Engineer: What chemical problem does this site pose for a nanobody? The target is Universal stress protein from Anaerolineae, possibly one domain of it. These are the two sequences, with residues numbered sequentially along each chain, so the nanobody numbers follow no antibody scheme.
Target sequence: MIKKILVSLDGSQLAEKALPYAQLLAQKFEAELVLVRVLHLSSDFAGGIPGIGIVREQVIRERVEAKSYLDRVLLQLRSMRLSAHAIIMDVHPTAEAIVDLAAEEAVDLIVISTHGRSGLSRWIYGSVASKVLQYAPCPVFLVRASESAKRFAV
Starting nanobody sequence: QVQLQESGGGLVQPGGSLRLSCAASGLTISYSLMSWYRQAPGKERELVATTLGSGIIIQYADSVKGRFTISRDNAKNTVSLQMNSLKPEDTAVYYCNLLRTYYDPISDYWGQGTQVTVSS

Modelled complex:
């Protein structure tokens, strides 16, 4: 039975459209939500250049932003009396981190958006979603991040 | 309960090599930013090398680029620093650092350090 649901959140509006569906599923199954944010570093960094400490500062800044975002989501979920906790990871690639975490946490269901950045929802079956589908240790619930997702925002 | 234990320091002649190792316990390094720092006598601690995530991104200070190699072994929960072509300027206490990536507030974990001395 479904008792633990993983939701991947990258801080984008597209990833957030998966959250209402994960919330509904968690309510119906009385399941715990595991919120996952995987940090991405800017491609502006190159190995061996001045500013090696800039990479560490970026990681810290990204973590602070991710925590702030996840704190707001957790407060919202708590107000709905849902059981949830959050994990921030710096492991790349993102799909691999999601699959590994789902196995480590014994997750019963992964909820993710099928659409990535830029809103090219029709043409892009996100590389993260594709790899998660291929390697996930459990069922995957794919949410199309489109205008239709707004009808569930209550 | 997180502990970092460095090993592999010692005395070496200029041009020699040493391999430092840092064993982590209480936390898996798979989800952590791992770094080596060093502090020479009378100087401030400086960042030497960093390995990010799964080890795909690796960065070095200019002073050690081409001579030092950082690597991680997530299965053994260790990070290593291979130091080649050592110079007297590399003499320092070397510290392993782990930046926690859990949801909790950001925090650093430090080892106790291992001495590297490059002298004829």
């Amino acid at each position: 039975m479904i008792k633990k649901i993983l939701v991947s959140l990258d801080g984008s509006q597209l990833a957030e459209k998966a959250l209402p569906y994960a919330q509904l599923l968690a309510q119906k199954f009385e399941a715990e939500l595991v919120l996952v944010r995987v940090l991405h570093l800017s491609s502006d960094f190159a190995g061996g250049i001045p500013g090696i400490g800039i990479v560490r500062e970026q990681v810290i800044r990204e973590r602070v932003e991710a925590k702030s975002y996840l704190d707001r989501v957790l407060l919202q979920l708590r107000s709905m009396r849902l059981s949830a906790h959050a994990i921030i990871m710096d492991v790349h690639p993102t799909a691999e981190a999601i699959v590994d975490l789902a196995a480590e946490e014994a997750v019963d269901l992964i909820v993710i958006s099928t659409h990535g950045r830029s809103g090219l929802s029709r043409w892009i079956y996100g590389s993260v979603a594709s790899k998660v589908l291929q390697y996930a240790p459990c069922p995957v619930f794919l949410v199309r991040a489109s205008e239709s997702a707004k009808r569930f925002a209550v | 309960q997180v502990q970092l234990q460095e090993s592999g320091g010692g005395l070496v002649q200029p041009g020699g090599s040493l391999r430092l190792s840092c064993a982590a316990s209480g936390l898996t390094i798979s989800y952590s930013l791992m770094s080596w720092y060093r502090q020479a006598p009378g100087k401030e601690r400086e960042l030497v090398a960093t390995t990010l995530g799964s080890g795909i991104i690796i960065q070095y200070a200019d002073s050690v680029k081409g001579r030092f190699t950082i690597s991680r072994d997530n299965a053994k929960n260790t990070v290593s620093l291979q130091m080649n072509s050592l110079k007297p300027e590399d003499t320092a206490v070397y510290y392993c650092n782990l930046l926690r990536t859990y949801y909790d507030p950001i925090s650093d974990y430090w080892g106790q350090g291992t001495q590297v001395t490059v002298s004829s």

Analyst: The site mixes greasy and charged surface at close quarters. Target helices present Ile52, Val55, Val59, Ile60, Leu70 and Leu74, interleaved with the basic residues Arg56, Arg63 and Lys67. Acidic residues, Asp71, Asp90 and Glu104, sit nearby. A binder has to cover the greasy patches while giving each charge a suitable partner. Everything here is computed, not measured: each effect I report rests on how a structure prediction model scores the interface. Whether any of these nanobodies really binds is unknown.

Engineer: The starting nanobody is the first parent sequence, then. Could you give me your verdict on p.Tyr31Phe/p.Thr50Lys, in CDR1 and CDR2: a help, a hindrance, or neither for binding the target?

Analyst: A hindrance, by prediction, so the parent sequence stays. In the parent, binder Tyr31 packs against target Met89 and hydrogen-bonds to target Glu104, while binder Thr50 only grazes target Ile52. The model places neither new side chain reliably. Phe lacks the hydroxyl that Tyr offers Glu104, which may contribute, but the two substitutions can't be separated.

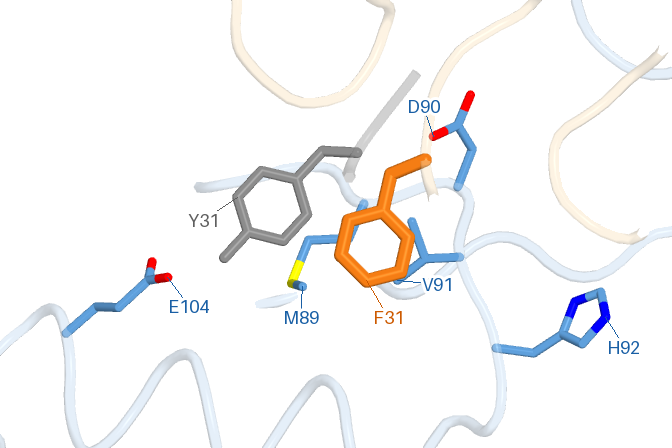
Close-up of p.Tyr31Phe, with the old side chain in gray, the new one in orange, and target residues Met89, Asp90, Val91, His92 and Glu104 in blue. Dashes in these pictures mark polar contacts in a single prediction; some don't hold up in repeat predictions, and the text doesn't count them.

Engineer: What would you expect p.Tyr31Phe/p.Asp108Ala, in CDR1 and CDR3, to do to the strength of binding, if anything?

Analyst: Probably weaken it, so the parent sequence is unchanged. Binder Asp108 forms a salt bridge with target Arg56 in the parent, and Ala has no charge with which to replace it. Tyr31 also gives up its hydroxyl, as before. Either loss could matter, and the new side chains have no dependable placement to help decide between them.

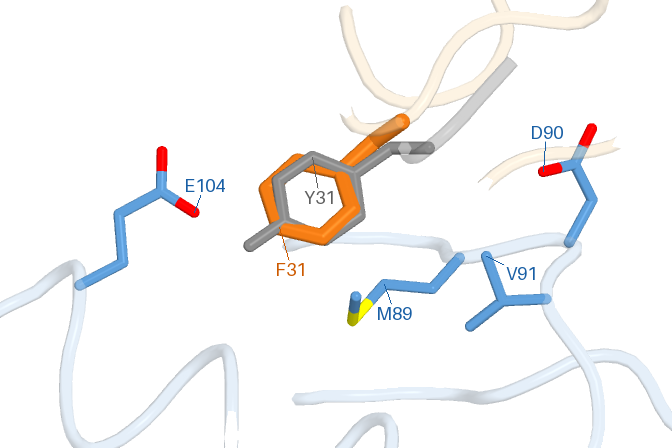
Close-up of p.Tyr31Phe with target residues Met89, Asp90, Val91 and Glu104.

Engineer: How would you characterise the impact of p.Gly53Leu, in CDR2, on the bound state?

Analyst: The bound state is predicted to be destabilised, and the parent sequence stands. Binder Gly53 lies close to target Asp90 and Val91 with only slight contact. Leu adds a bulky side chain where there was none, and crowding is a plausible reason for the loss. The model's placement of Leu53 is too uncertain to confirm it.

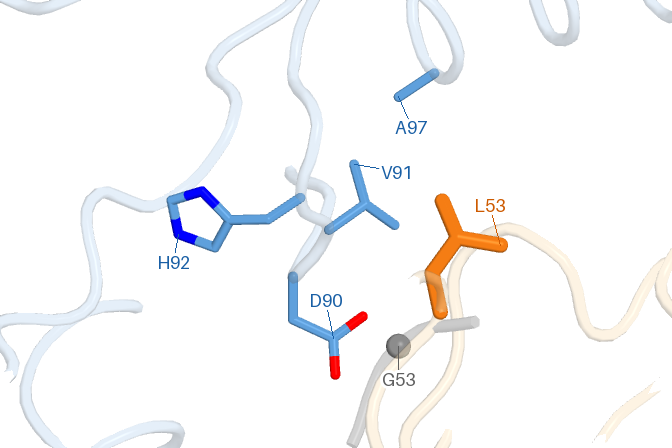
Close-up of p.Gly53Leu with target residues Asp90, Val91, His92 and Ala97.

Engineer: Consider p.Leu33Ile/p.Leu52Gly, in CDR1 and CDR2. Does it raise, lower, or preserve binding to the target?

Analyst: It lowers predicted binding, and the parent sequence is kept. Binder Leu33 packs against target Arg56 and Val59, and its backbone hydrogen-bonds to target Asp90. Binder Leu52 covers target Leu41 and Val59. Gly has no side chain to provide that cover, which may explain part of the drop. The share due to Ile33 is unknown, since neither replacement is placed with confidence.

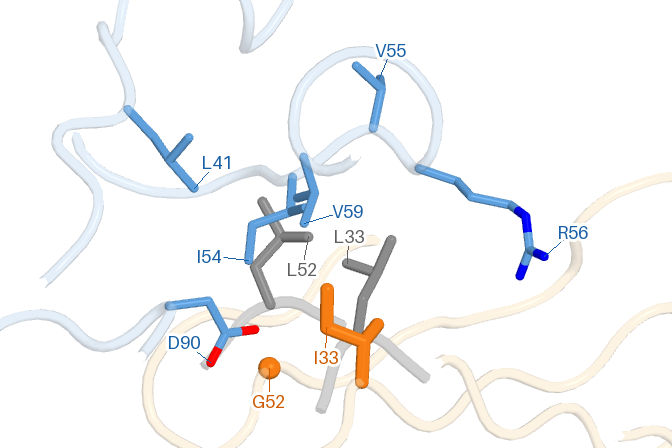
Close-up of p.Leu33Ile/p.Leu52Gly with target residues Leu41, Ile54, Val55, Arg56, Val59 and Asp90.

Engineer: For my report I need a short answer: what is the expected effect of p.Asp108Glu, in CDR3, on binding?

Analyst: Expected to have no appreciable effect, so the parent sequence carries on. Glu108 keeps the salt bridge with target Arg56, probably because both side chains carry the same negative charge. The surroundings do shift. Binder Tyr103 loses its packing on target Leu70, Asp71 and Leu74, while binder Tyr102 gains target Met89 and binder Asp104 gains packing and a salt bridge with target Lys67. Those changes come with no clear net gain or loss.

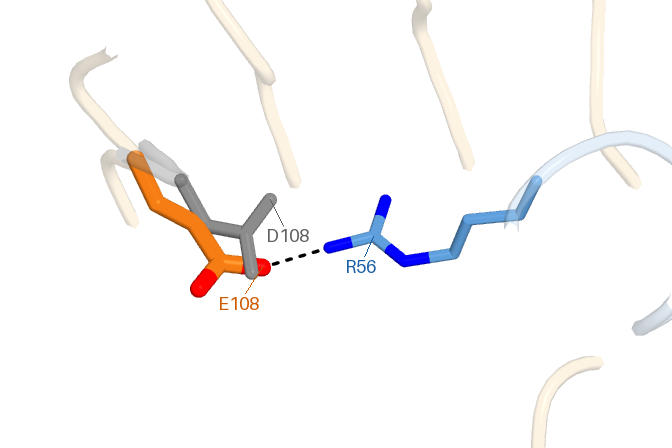
Close-up of p.Asp108Glu with target residue Arg56.

Engineer: Assume p.Thr101Ile/p.Asp104Thr/p.Ile106Leu, all in CDR3, were introduced. Is binding to the target predicted to drop?

Analyst: No, it's predicted to rise, and this design becomes the parent sequence. Binder Thr101 touches only target Asp90, whereas Ile101 also packs against target Val59 and Arg63. A larger, greasier side chain plausibly suits that surface. Leu106 keeps the old packing on target Ile60 and Arg63, and Thr104 keeps its backbone hydrogen bond to Arg63. Binder Tyr103 gains a backbone hydrogen bond to Arg63 as well. The three arrive together, so none can claim the gain alone.

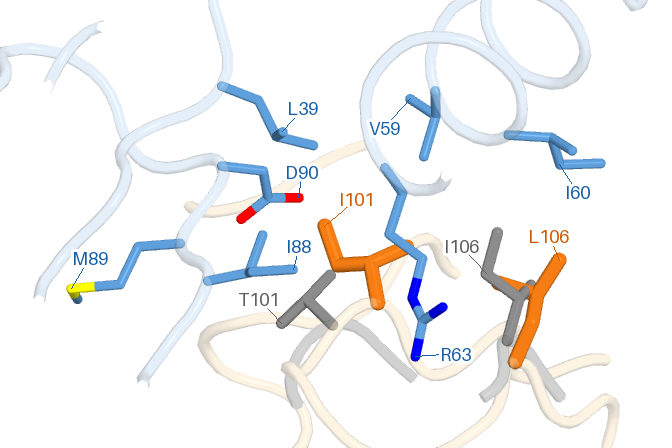
Close-up of p.Thr101Ile and p.Ile106Leu with target residues Leu39, Val59, Ile60, Arg63, Ile88, Met89 and Asp90.

Engineer: On this new parent, what is your verdict on p.Leu99Ile, in CDR3: a help, a hindrance, or neither?

Analyst: A hindrance, and a large one by prediction; the parent sequence is retained. Binder Leu99 packs against target Arg56 and Ile60. Ile is just as greasy and has the same number of atoms, so only the branching differs. That suggests side-chain shape matters here, but Ile99 has no trustworthy placement, and the contacts don't explain so big a fall.

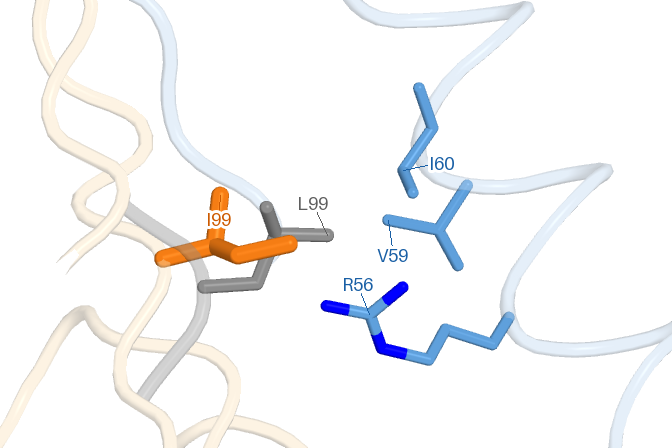
Close-up of p.Leu99Ile with target residues Arg56, Val59 and Ile60.

Engineer: What would you expect p.Ile101Thr, which restores the starting residue in CDR3, to do to the strength of binding?

Analyst: Probably weaken it a great deal, so Ile101 stays in the parent sequence. There it packs against target Val59, Arg63 and Asp90. Thr is smaller and more polar, and likely covers this surface less well, although its position isn't predicted securely. Because this change stands alone, it shows that the current parent depends on Ile101 in the model.

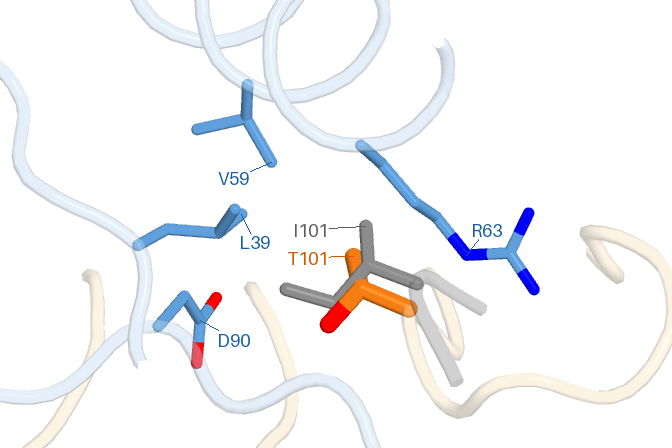
Close-up of p.Ile101Thr with target residues Leu39, Val59, Arg63 and Asp90.

Engineer: How would you characterise the impact of p.Pro105Asp, in CDR3, on the bound state?

Analyst: The bound state is predicted to be stabilised, and the design becomes the parent sequence. Both binder Pro105 and its replacement Asp105 make only light contact with target Arg63. Asp, however, brings a negative charge near a positive one, a likely source of the benefit. The gain comes even though binder Thr104 loses its backbone hydrogen bond to Arg63.

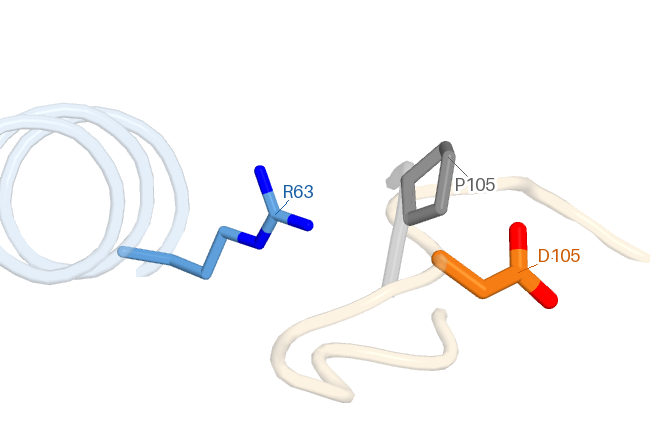
Close-up of p.Pro105Asp with target residue Arg63.

Engineer: Consider p.Ser30Lys/p.Leu52Ile, in CDR1 and CDR2. Does it raise, lower, or preserve binding?

Analyst: It raises predicted binding, and both substitutions enter the parent sequence. Binder Ser30 has no lasting contact with the target, while Lys30 comes near target Asp90 and Glu104, where its positive charge is plausibly welcome. Binder Leu52 packs against target Leu41, Asp90 and Val91; Ile52 rests on target Val59 and Asp90 instead. How the gain divides between them is unknown.

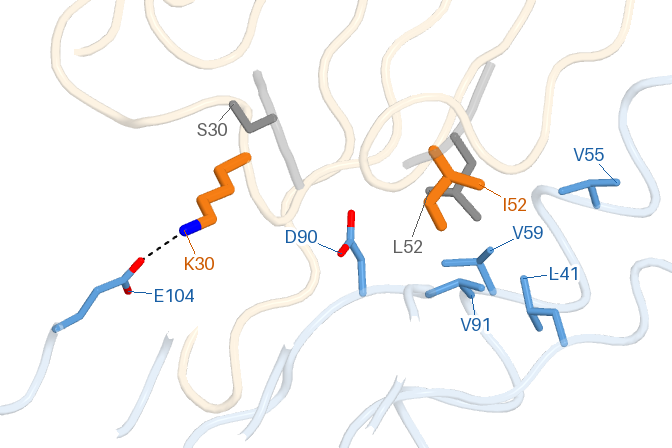
Close-up of p.Ser30Lys/p.Leu52Ile with target residues Leu41, Val55, Val59, Asp90, Val91 and Glu104.

Engineer: In short, what is the expected effect of p.Gly53Ile/p.Tyr103Arg, in CDR2 and CDR3, on binding?

Analyst: Expected to diminish binding severely, so the parent sequence remains. Binder Tyr103 packs against target Lys67, Leu70, Leu74, Ala86 and Ile88 and hydrogen-bonds to target Asp71. Arg103 abandons that patch for target Ile87 and Ile88 and for salt bridges with Glu104 and Glu105. Gly53 also loses its backbone hydrogen bond to target Asp90 on becoming Ile. The new salt bridges apparently don't repay the lost aromatic packing, though Ile53 may share the blame.

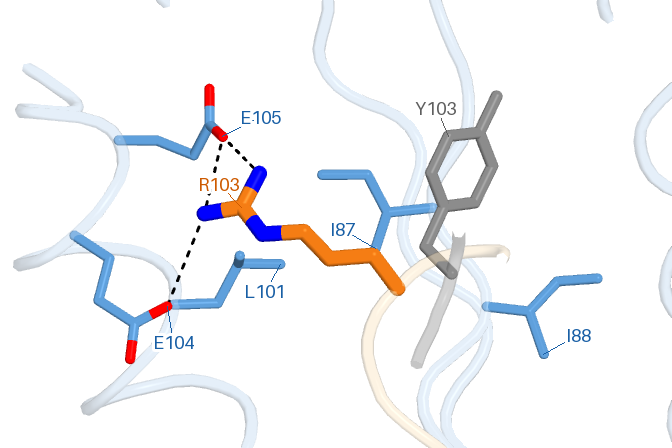
Close-up of p.Tyr103Arg, the old binder laid onto the new pose, with target residues Ile87, Ile88, Leu101, Glu104 and Glu105.

Engineer: Assume p.Ile58Thr/p.Asp108Gln, in CDR2 and CDR3, were introduced. Is binding predicted to drop?

Analyst: Yes, it's predicted to drop, and the parent sequence holds. Binder residue 58 has no steady contact with the target as Ile or as Thr. At 108, Gln trades the salt bridge with target Arg56 for a hydrogen bond, and losing the negative charge is a reasonable explanation. Binder Leu106 also lets go of target Ile60. The pair alone can't rule out a part for Thr58.

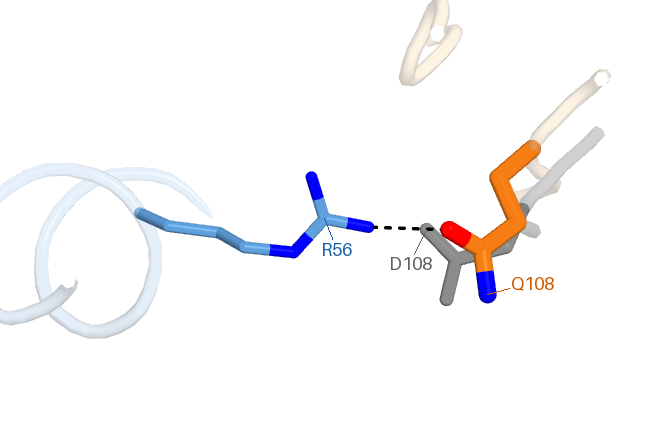
Close-up of p.Asp108Gln with target residue Arg56.

Engineer: Your verdict on p.Leu33Gln/p.Tyr103Arg, in CDR1 and CDR3: a help, a hindrance, or neither?

Analyst: A severe hindrance, by prediction, and the parent sequence stays. Gln33 gives up target Arg56 and Val59 to pack on and hydrogen-bond with target Asp90. Arg103 again leaves the greasy patch, this time gaining a salt bridge with target Glu105. Binder Ile52 loses both its target contacts. Swapping greasy cover for polar contacts seems a poor trade, but the pair doesn't show which swap costs more.

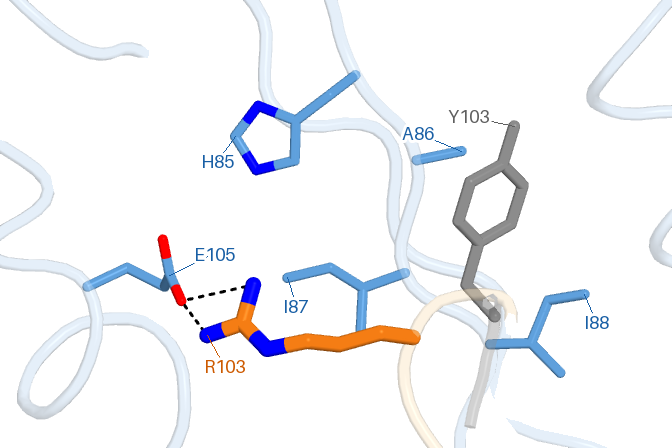
Close-up of p.Tyr103Arg, the old binder laid onto the new pose, with target residues His85, Ala86, Ile87, Ile88 and Glu105.

Engineer: What would you expect p.Ser54Gly/p.Tyr103Arg, in CDR2 and CDR3, to do to the strength of binding?

Analyst: Probably weaken it greatly; the parent sequence is untouched. Here Arg103 keeps only its backbone hydrogen bond to target Arg63, losing all of Tyr103's packing and the hydrogen bond to target Asp71. The missing aromatic ring is a likely factor. Gly54 comes near target Asp90 and His92, where Ser54 had no steady contact, and its own effect stays unresolved.

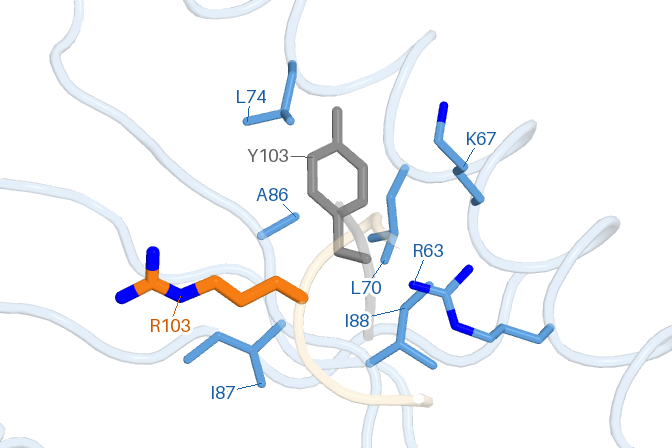
Close-up of p.Tyr103Arg with target residues Arg63, Lys67, Leu70, Leu74, Ala86, Ile87 and Ile88.

Engineer: How would you characterise the impact of p.Leu106Arg, in CDR3, on the bound state?

Analyst: The bound state is predicted to be strongly destabilised, so the parent sequence keeps Leu106. Leu106 packs against target Ile60 and Arg63, but Arg106 makes only glancing contact with them. Placing a positive charge beside Arg63 is probably unfavourable. Contacts loosen elsewhere too: binder Ile52 leaves target Val59 and Asp90 for Val55, and binder Leu99 loses target Arg56.

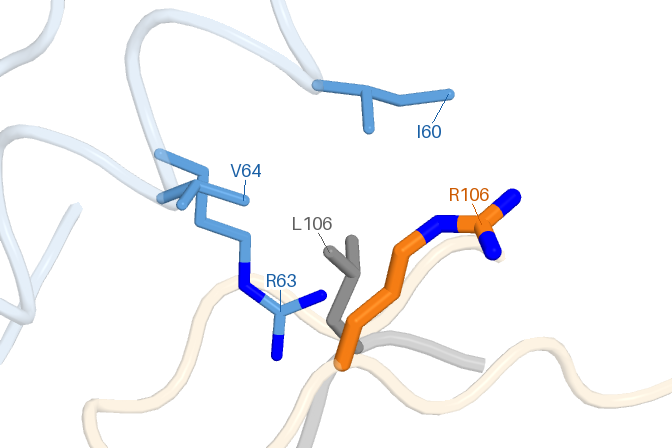
Close-up of p.Leu106Arg with target residues Ile60, Arg63 and Val64.

Engineer: Consider p.Asp108Gln alone. Does it raise, lower, or preserve binding?

Analyst: It lowers predicted binding, and the parent sequence stands. With no partner substitution, the result belongs to residue 108. Gln still hydrogen-bonds to target Arg56 but can't form the salt bridge, so the negative charge appears to matter. Binder Tyr31 also loses target His92, and Leu106 loses target Ile60.

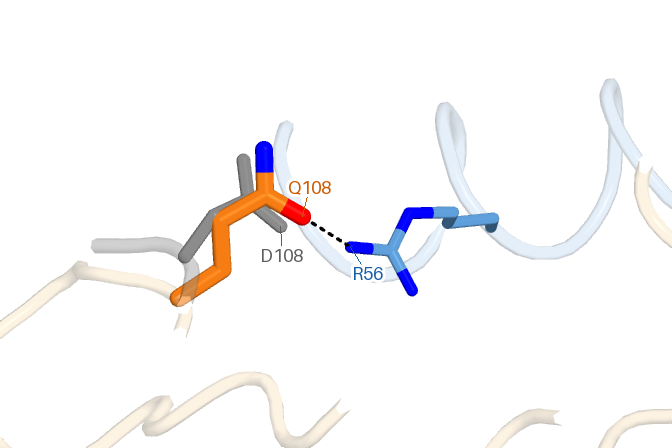
Close-up of p.Asp108Gln, made alone, with target residue Arg56.

Engineer: And the expected effect of p.Leu33Gln/p.Gly53Ile, in CDR1 and CDR2, on binding?

Analyst: Expected to diminish binding severely, leaving the parent sequence as it is. Gln33 keeps target Val59 but loses Arg56. Ile53 finds target His92, yet the backbone hydrogen bond from residue 53 to target Asp90 disappears, and binder Ile52 loses Val59 and Asp90. A polar side chain at 33 and added bulk at 53 are both plausible causes, not separable here.

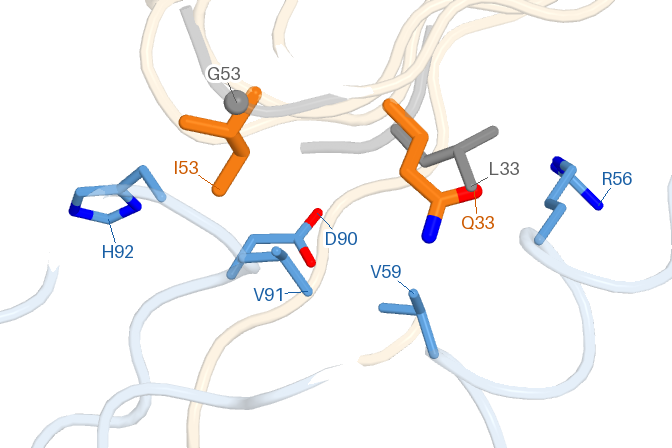
Close-up of p.Leu33Gln/p.Gly53Ile with target residues Arg56, Val59, Asp90, Val91 and His92.

Engineer: Which design is the overall best, and how does it compare with the start?

Analyst: It is the parent sequence that has stood since Lys30 and Ile52 came in. It also carries Ile101, Thr104, Asp105 and Leu106. Its predicted binding is far better than the start's, though the model is only moderately confident in the interface.
Final nanobody sequence: QVQLQESGGGLVQPGGSLRLSCAASGLTIKYSLMSWYRQAPGKERELVATTIGSGIIIQYADSVKGRFTISRDNAKNTVSLQMNSLKPEDTAVYYCNLLRIYYTDLSDYWGQGTQVTVSS

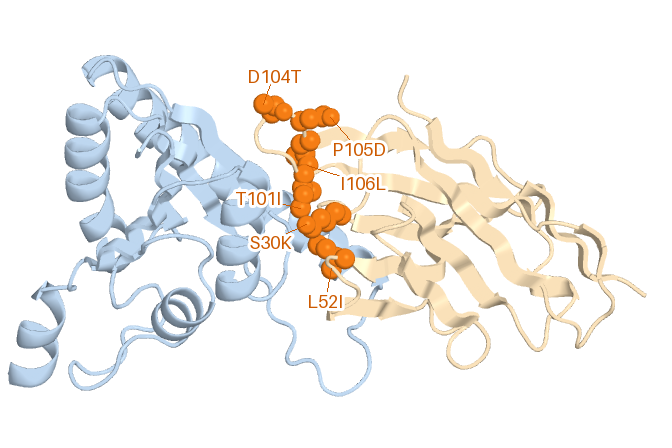
The whole final complex, with the target in pale blue, the binder in pale orange, and the side chains that differ from the start as orange spheres.

Engineer: What, then, does this target want from a binder?

Analyst: The predictions favor a greasy CDR3 with well-placed charges. Ile101 and Leu99 are the best-supported greasy positions, since changing either alone costs a great deal. Leu106 should stay greasy, because Arg there is strongly disfavored. Tyr103 looks valuable for its aromatic packing and its link to target Asp71; every design with Arg103 falls sharply, though always alongside another substitution.

The charges should complement the target. An acid at 108 suits target Arg56: Glu does about as well as Asp, while Gln alone does worse. Asp105 helps on its own near target Arg63. Lys30, near target Asp90 and Glu104, is promising, but it arrives together with Ile52.

In CDR1 and CDR2, the predictions favor keeping Gly53, since Leu alone is worse and both designs with Ile53 fall far. Leu33 and Tyr31 are also best left alone, with less certainty, as their replacements are only seen in pairs. What to avoid is bulk at 53, positive charge at 106, loss of the acid at 108, and giving up greasy cover for new polar contacts.